# Substitutions in an antibody Fv directed against a SpoVG family protein

The target was a SpoVG family protein from an unclassified Eubacterium, possibly a single domain of it.

Target sequence: MNISCEPRNIRILSSNGNRLATASITIDGAFVVRNLSLMNGSKGMFVNMPQQKGVDDKGNTKYYDIAFPLTAELRTAISEAVIGAYKERLKELQTNAAHDDTHSEANTSAEDYEEDDVNERF

Starting Fv, with each chain numbered sequentially: VH: QVQLQQSGAELVRAGSSVKMSCKASGYDFTYTFMNWVKQRPGQGLEWIGYILAEIGFVSYNEKFKGKTTLTVDRSSSTAYMQLRSLTSEDAAVYFCARASGGYSEFSFFYMSSWGQGTTLTVSS VL: DIQMTQTTSSLSASLGDRVTISCRASQDVHKFLNWYQQKPDGTVKLLIYYADDLESGVPSRFSGSGSGTDYSLTISNLEHEDIATYFCQQSFSYVLTFGGGTKLEIK

Backbone model:
């Protein structure tokens, strides 16, 4: 199974929260998953799957992964792809800043997610 | 409080089938994985497979794929394991064990709660 | 399949001792390594997940460590209720596998 993530698929967020960016991945060049979240946790960076806010049987707020890997091996591959693309995206922004242009497209998807909209790190 | 109550001990003739149950309570059954584990006398633990209750998806250890069928009844929060064509090799204690979870993919990968086990004896 | 090896099958120690149980994986399991306790009556419970995270309600005298292929469970200040068999288990690959177990007895 081939997981790909390109720097252009990374949307860096300007918020003060633990959510660093959103990402999109492609599986086998054939299936796109959007709204993965790159998080800054106490044990380092990690990647959350796209989540939907809902309620449990007792009416309490819960977040449900709407797409997720069924193995830790696949989750590791997804996390590495996203983190790698994020690092490349940061290099691109540093190069563009040295060119003295800060293009606004890097920040156009800045719907800040509140903590209650995204699952906390493990 | 999470509880997994397994059906009682079984004595079954070789060549026949048995279906055992694991009734869950104290958590949202739909979004977790139910694992099944075999333990023969004097041997360690052996993973049979899991079922994701939400969609009925089953991942089997290849060793058990022709031997076992895992199912769920979401309305009763009960998981089932059927063993077919029983032999003496199937005599064991069988555990159900749920992954804690729902929010974190890492939760799917450890068995946070275990049933008490169902002892299967196979007669010739 | 990833093979999990616990080379020590049984271990004898005194109350108050510190014991370490080793577990080796046949390949890197990226800390997806869990520890379970099976009491003599057959009941099983989770102690440690993700190599070193303590399950809720488990005494702090239990700890886990390791990375890559080499992992260990440490029990400090051994107590009578710690008489059990301890199993490591990897959950990195889609086929979950257990070590052979280490039976702990108190002298």
């Amino acid at each position: 199974m081939n997981i790909s993530c390109e720097p252009r698929n990374i949307r860096i967020l300007s918020s003060n929260g633990n959510r660093l960016a959103t990402a999109s991945i492609t599986i086998d060049g054939a299936f796109v998953v959007r709204n993965l979240s790159l998080m800054n946790g106490s044990k380092g960076m990690f990647v959350n799957m796209p989540q939907q806010k809902g309620v449990d049987d007792k009416g309490n707020t819960k977040y449900y992964d709407i797409a997720f890997p069924l193995t830790a091996e696949l989750r590791t591959a997804i996390s590495e792809a996203v983190i790698g693309a994020y690092k490349e995206r940061l290099k691109e922004l540093q190069t563009n800043a040295a060119h003295d242009d800060t293009h606004s497209e890097a920040n156009t998807s800045a719907e800040d997610y509140e903590e209650d909209d995204v699952n906390e790190r493990f | 409080q999470v509880q997994l109550q397994q059906s009682g001990a079984e004595l079954v003739r070789a060549g026949s089938s048995v279906k055992m149950s694991c009734k869950a309570s104290g958590y949202d059954f739909t979004y977790t994985f139910m694992n099944w584990v075999k333990q023969r006398p004097g041997q360690g633990l052996e993973w049979i497979g899991y079922i994701l209750a939400e969609i009925g998806f089953v991942s089997y250890n290849e060793k058990f794929k022709g031997k076992t069928t895992l199912t769920v009844d979401r309305s009763s929060s009960t998981a089932y394991m059927q063993l077919r064509s029983l032999t003496s090799e199937d005599a064991a204690v069988y555990f159900c064990a749920r992954a804690s979870g729902g929010y974190s993919e890492f939760s799917f990968f450890y068995m946070s709660s275990w049933g008490q086990g169902t002892t299967l004896t196979v007669s010739s | 399949d990833i093979q999990m090896t616990q080379t020590t099958s049984s271990l004898s120690a005194s109350l108050g001792d510190r014991v370490t149980i080793s577990c080796r994986a046949s390949q890197d399991v990226h800390k997806f390594l869990n520890w379970y306790q099976q009491k003599p009556d057959g009941t099983v419970k989770l102690l440690i997940y993700y190599a070193d995270d303590l399950e809720s309600g488990v005494p702090s005298r239990f700890s886990g460590s390791g990375s890559g292929t080499d992992y260990s469970l440490t029990i400090s200040n051994l107590e009578h209720e710690d008489i059990a068999t301890y199993f490591c288990q990897q959950s990195f690959s889609y086929v979950l596998t257990f070590g052979g177990g280490t039976k702990l007895e108190i002298k």

All structures and effects on binding were computed, and none was measured by experiment.

## Step 1: Light-chain Phe92Leu

According to the structural model, light-chain Phe92Leu greatly decreased binding to the target. In the starting design, this CDR-L3 phenylalanine lay against the target's helical residues Ala72 and Glu73 and formed a backbone-to-backbone hydrogen bond with Glu73. The variant could not be placed reliably on the target. Leucine is hydrophobic but smaller and branched, so the loss suggested that this site favored a broad, flat ring. The starting design remained the parent.

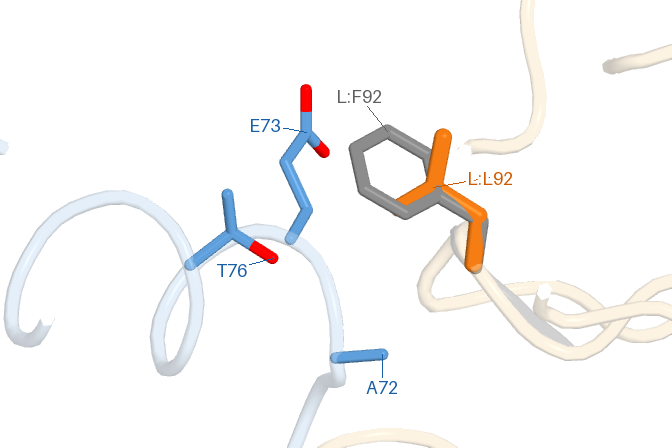
Light-chain Phe92Leu is overlaid on the parent's pose near Ala72, Glu73 and Thr76, with the old side chain in gray, the new one in orange and target residues in blue. Throughout, dashed lines are the polar contacts of just the one model drawn; the description keeps to bonds found in a majority of the models.

## Step 2: Heavy-chain Phe106Val

The heavy-chain Phe106Val variant was predicted to bind about as tightly as the parent. This CDR-H3 phenylalanine only grazed target Arg75, and the smaller valine made no consistent contact. The ring apparently contributed little in this parent, which was retained.

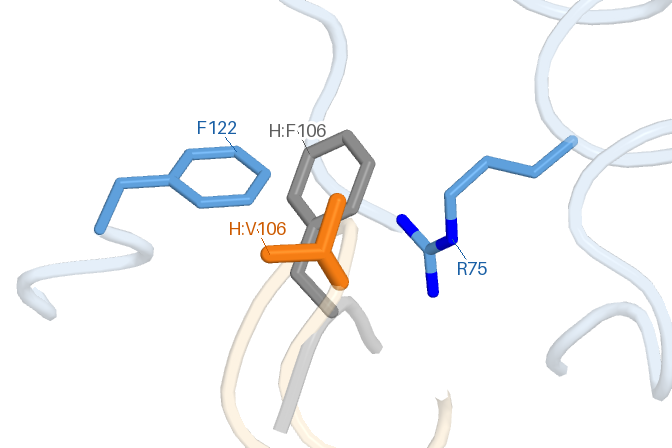
Heavy-chain Phe106Val is shown with target Arg75 and Phe122.

## Step 3: Heavy-chain Phe106Tyr

With heavy-chain Phe106Tyr, the computed affinity held steady. Tyrosine preserved the ring and added a hydroxyl group, but it found no lasting partner and lost the marginal contact with target Arg75. Position 106 thus tolerated both a smaller and a more polar residue, and phenylalanine was kept.

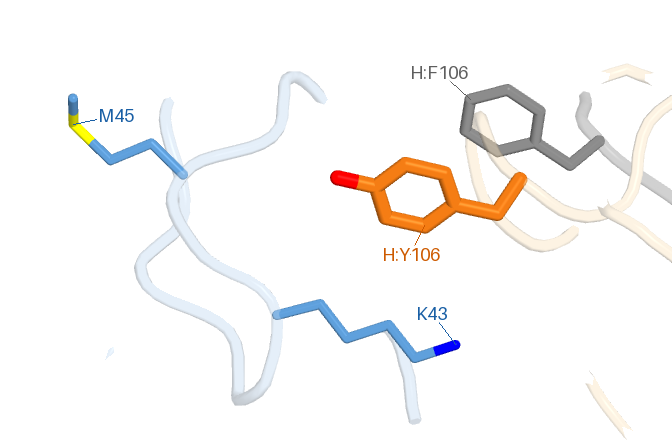
Heavy-chain Phe106Tyr is shown with target Lys43 and Met45, the parent being overlaid on the new pose.

## Step 4: Heavy-chain Glu105Pro

When heavy-chain Glu105Pro was introduced, predicted binding improved. The CDR-H3 glutamate had rested against target Arg75 without forming a salt bridge, whereas proline lay against Phe46 in a target strand. Proline offers a nonpolar ring and restricts the backbone, so it may have steadied the loop while removing a charge that was costly to bury. This variant became the parent.

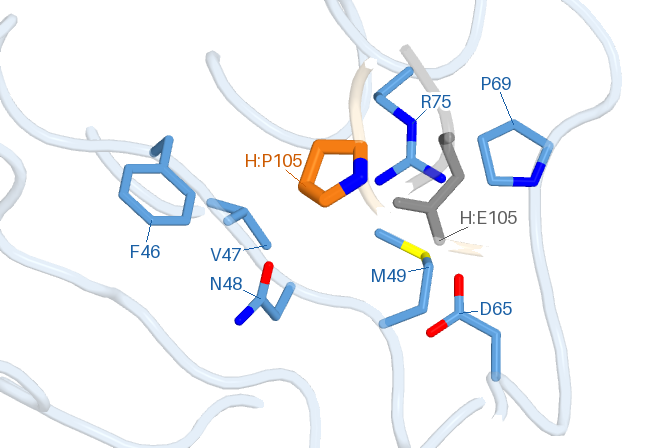
Heavy-chain Glu105Pro is shown among target residues including Phe46, Pro69 and Arg75.

## Step 5: Heavy-chain Gly101Asn and Phe109Tyr

In the model, heavy-chain Gly101Asn and Phe109Tyr together increased binding. Phe109 had made only slight contact with target Thr71. Tyr109 fitted against Thr71, Ala72 and Arg75, and it formed hydrogen bonds to Arg75 and to the backbone of Pro69 and Thr71. Asn101 brushed target Tyr64, Asp65 and Phe68, where glycine had made no regular contact. The pose also shifted, and heavy-chain Phe33 gained contact with Phe68.

A hydroxyl group suits a site lined with polar backbone atoms, which made Tyr109 the likelier source of the gain, although neither substitution was tested alone. Both were carried forward.

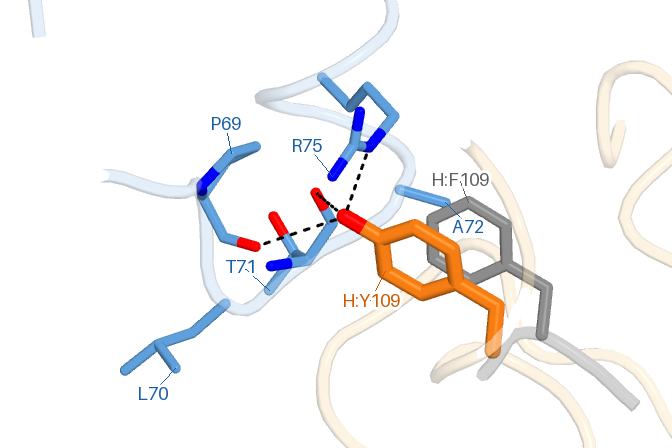
Heavy-chain Phe109Tyr is shown with target Pro69, Leu70, Thr71, Ala72 and Arg75.

## Step 6: Heavy-chain Gly102Glu and light-chain Tyr49Leu

The variant carrying heavy-chain Gly102Glu and light-chain Tyr49Leu was expected to bind about as well as the parent. Gly102 had just reached target Tyr63 and Tyr64, while glutamate lay along Lys62 and formed a salt bridge with it. Framework position 49 had no stable target contact with either residue, and heavy-chain Pro105 lost its contact with Phe46. The salt bridge brought no net benefit, perhaps because exposed charges are already well satisfied by water. Neither substitution was kept.

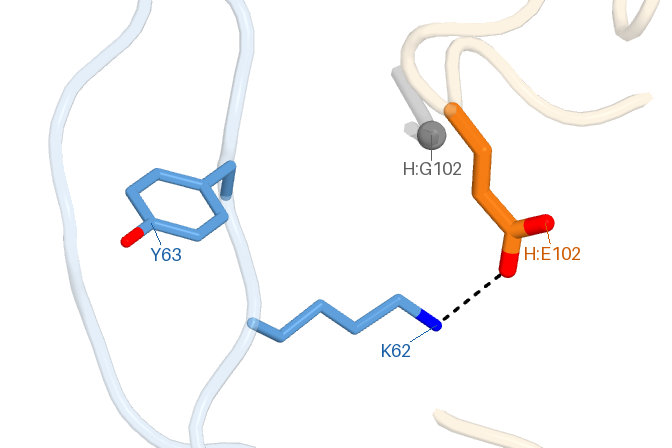
Heavy-chain Gly102Glu is shown with target Lys62 and Tyr63.

## Step 7: Heavy-chain Ser104Thr and light-chain Phe32Tyr

After heavy-chain Ser104Thr and light-chain Phe32Tyr, modelled affinity was essentially unchanged. Threonine lost the serine's faint contact with target Phe122, and tyrosine covered Ala72 as phenylalanine had, without adding a hydrogen bond. Elsewhere in the heavy chain, Asn101 settled against target Phe68 and Phe106 against Arg121, while Pro105 left Phe46. These small changes may have offset one another, and the parent was retained.

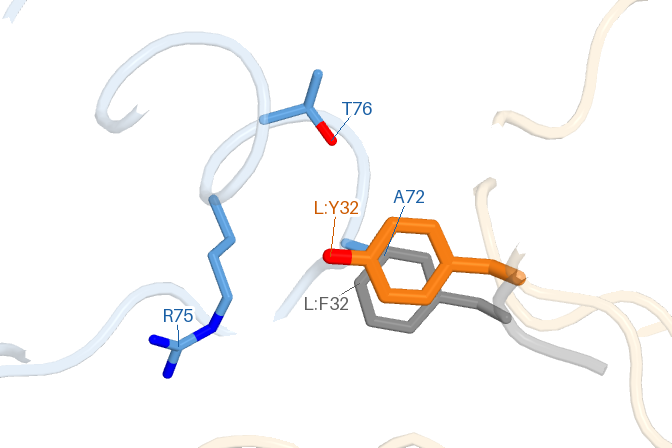
Light-chain Phe32Tyr is shown with target Ala72, Arg75 and Thr76.

## Step 8: Heavy-chain Tyr50Asn and Ser104Ala, and light-chain Phe92Leu

When heavy-chain Tyr50Asn and Ser104Ala were introduced with light-chain Phe92Leu, predicted binding declined sharply, and no dependable pose emerged. Tyr50 and Ser104 had only skimmed target Leu70 and Phe122, respectively, whereas Phe92 had engaged Ala72 and Glu73. Phe92Leu alone had produced a similar result in step 1 and could account for this one, though the others might have contributed. The variant was discarded.

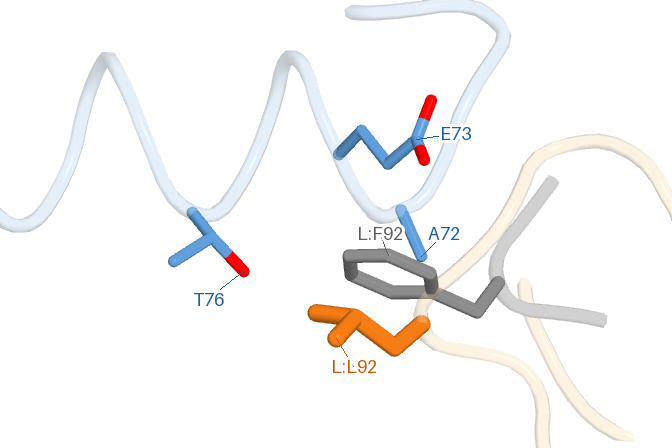
Light-chain Phe92Leu is shown with target Ala72, Glu73 and Thr76.

## Step 9: Heavy-chain Gly26Asp and Asp28Ala, and light-chain Tyr49Trp

According to the model, heavy-chain Gly26Asp and Asp28Ala with light-chain Tyr49Trp left binding unaffected. Positions 26 and 49 made no persistent target contact before or after, and alanine removed only a glancing approach of Asp28 to target Asp57. Such peripheral residues probably had little influence, and the parent stayed the same.

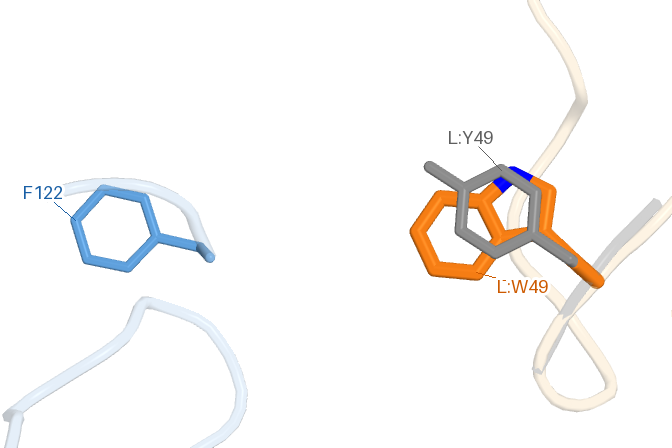
Light-chain Tyr49Trp is shown with target Phe122.

## Step 10: Heavy-chain Phe108Arg

The heavy-chain Phe108Arg variant had about the same predicted affinity as the parent. Phenylalanine had lain across target Phe68, Pro69 and Leu70. Arginine kept only the Phe68 contact and formed a salt bridge with Asp65, but it also brought positive charge near Arg75. Heavy-chain Pro105 gained contact with target Phe122, while Tyr109 lost its hydrogen bonds to Thr71 and Arg75. Gains and losses appeared to balance, and the substitution was not adopted at this step.

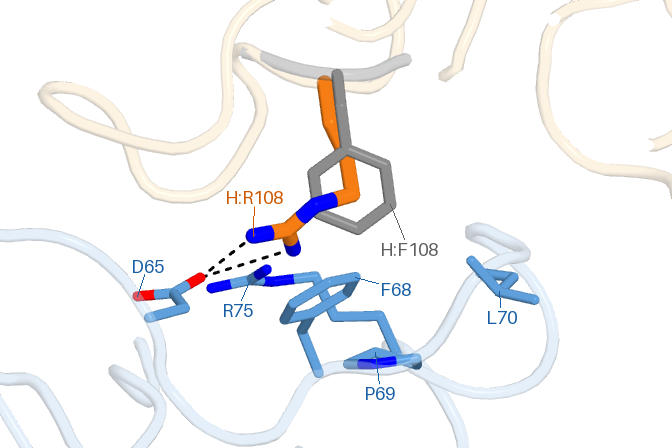
Heavy-chain Phe108Arg is shown with target Asp65, Phe68, Pro69, Leu70 and Arg75.

## Step 11: Heavy-chain Phe57Ile, and light-chain Asp53Met and Ser91Met

With heavy-chain Phe57Ile and light-chain Asp53Met and Ser91Met, computed affinity fell steeply. Isoleucine lost the ring's contact with target Leu70, and the uncharged Met53 could not preserve the salt bridge with Lys43. Met91, like serine, scarcely reached Ala72. Heavy-chain Asn101 gained contact with target Phe68, but this evidently did not compensate. Either lost interaction could have been responsible, and the variant was set aside.

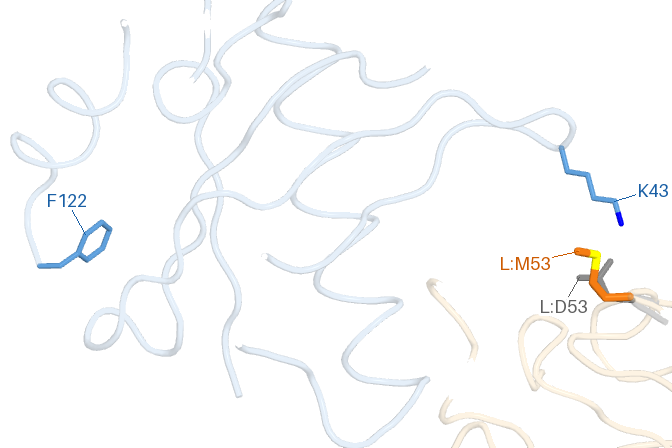
Light-chain Asp53Met is shown with target Lys43 and Phe122.

## Step 12: Heavy-chain Tyr103Leu and light-chain Phe92Leu

When heavy-chain Tyr103Leu was combined with light-chain Phe92Leu, predicted binding declined greatly. Tyr103 had lightly touched target Gln51, Lys62, Tyr63 and Asn119, and leucine grazed only Tyr63. This time Leu92 stayed against Ala72 and Glu73 and made backbone hydrogen bonds with both, so the contacts did not explain the size of the loss. The result nevertheless matched the earlier Leu92 variants, and the parent was retained.

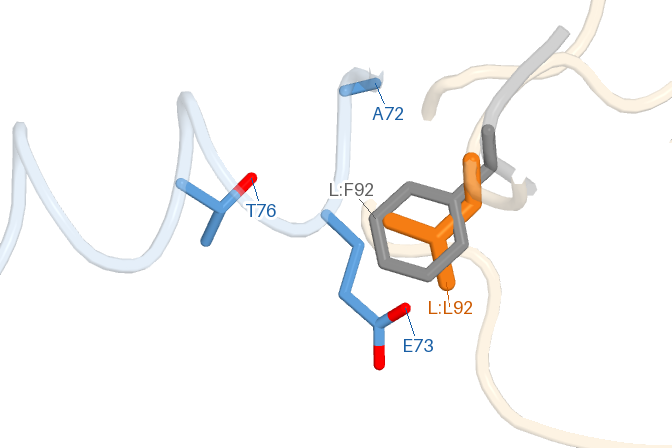
Light-chain Phe92Leu is shown beside target Ala72, Glu73 and Thr76.

## Step 13: Heavy-chain Gly102Tyr and Phe108Arg, and light-chain Tyr94Ser

In the structural model, heavy-chain Gly102Tyr and Phe108Arg with light-chain Tyr94Ser increased binding. Where glycine had hardly met the target, Tyr102 lay against Lys62 and Tyr64 and formed a backbone hydrogen bond to Lys62. Arg108 again traded contacts with Pro69 and Leu70 for a salt bridge with Asp65, while staying close to Arg75. Position 94 remained at the fringe of target Thr71. Heavy-chain Phe106 replaced Pro105 against target Phe46, and Tyr109 lost its hydrogen bond to Thr71.

Because Phe108Arg alone had been neutral, Tyr102 was a plausible source of the gain: an aromatic ring can cover both a lysine's aliphatic stem and a neighboring ring. Its effect was not isolated, however. All three substitutions entered the parent.

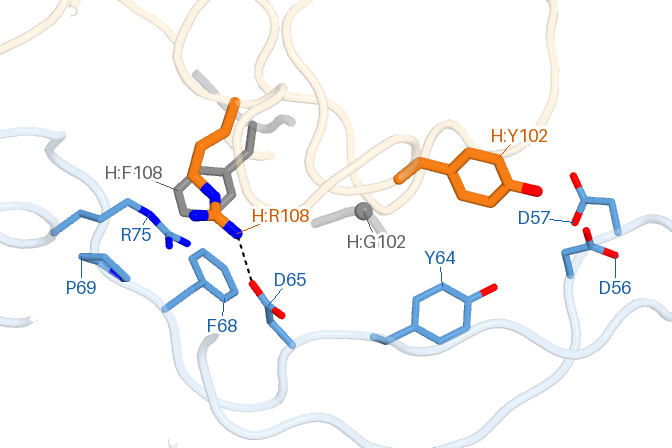
Heavy-chain Phe108Arg and Gly102Tyr are shown among target residues including Tyr64, Asp65, Phe68 and Arg75.

## Step 14: Light-chain Phe32Leu and Phe92Ser

The variant with light-chain Phe32Leu and Phe92Ser was predicted to bind far less tightly than the parent. Both rings had rested on target Ala72, with Phe92 also engaging Glu73, and without them the model found no convincing placement. The small alanine probably left a flat helical surface that large rings covered well. Neither substitution was kept.

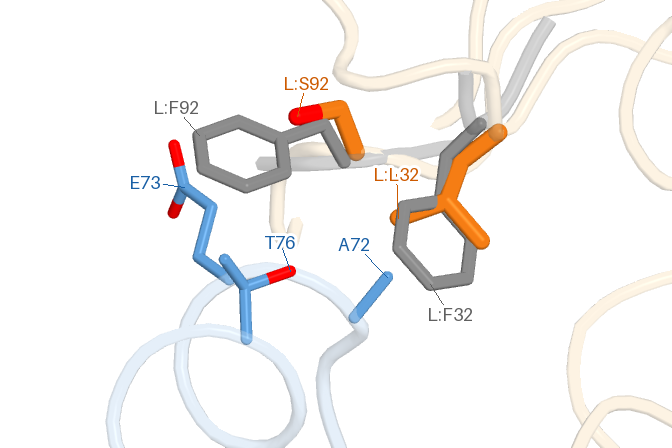
Light-chain Phe92Ser and Phe32Leu are shown with target Ala72, Glu73 and Thr76.

## The resulting design

The best design came from step 13 and carried heavy-chain Gly101Asn, Gly102Tyr, Glu105Pro, Phe108Arg and Phe109Tyr, with light-chain Tyr94Ser. Its interface was modelled with confidence, and it was predicted to bind far better than the starting design.

Final sequence: VH: QVQLQQSGAELVRAGSSVKMSCKASGYDFTYTFMNWVKQRPGQGLEWIGYILAEIGFVSYNEKFKGKTTLTVDRSSSTAYMQLRSLTSEDAAVYFCARASNYYSPFSRYYMSSWGQGTTLTVSS VL: DIQMTQTTSSLSASLGDRVTISCRASQDVHKFLNWYQQKPDGTVKLLIYYADDLESGVPSRFSGSGSGTDYSLTISNLEHEDIATYFCQQSFSSVLTFGGGTKLEIK

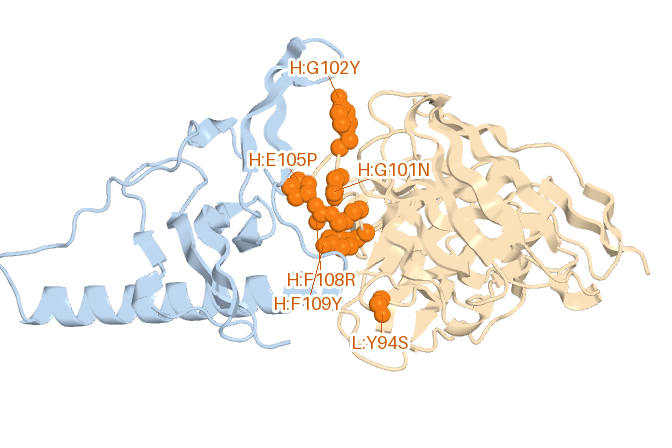
The final complex is shown with the target in pale blue, the binder in pale orange and the side chains that differ from the start as orange spheres.

## What the predictions favored

At the target helix, the predictions favored aromatic residues over Ala72 and Glu73: phenylalanine at light-chain 92 and phenylalanine or tyrosine at light-chain 32. In CDR-H3 they favored proline at 105 and, as parts of combined substitutions, tyrosine at 109 to hydrogen-bond with Pro69 and Arg75 and tyrosine at 102 to cover Lys62 and Tyr64. Heavy-chain 108 accepted either phenylalanine or arginine against target Phe68.

The clearest change to avoid was a smaller residue at light-chain 92, since every such variant suffered a large predicted loss. The heavy-chain Phe57 ring on target Leu70 and the light-chain Asp53 charge opposite Lys43 also appeared worth preserving, although they were only removed together. New salt bridges brought no clear gain by themselves, and the modelled improvements came with closer packing and hydrogen bonding by CDR-H3.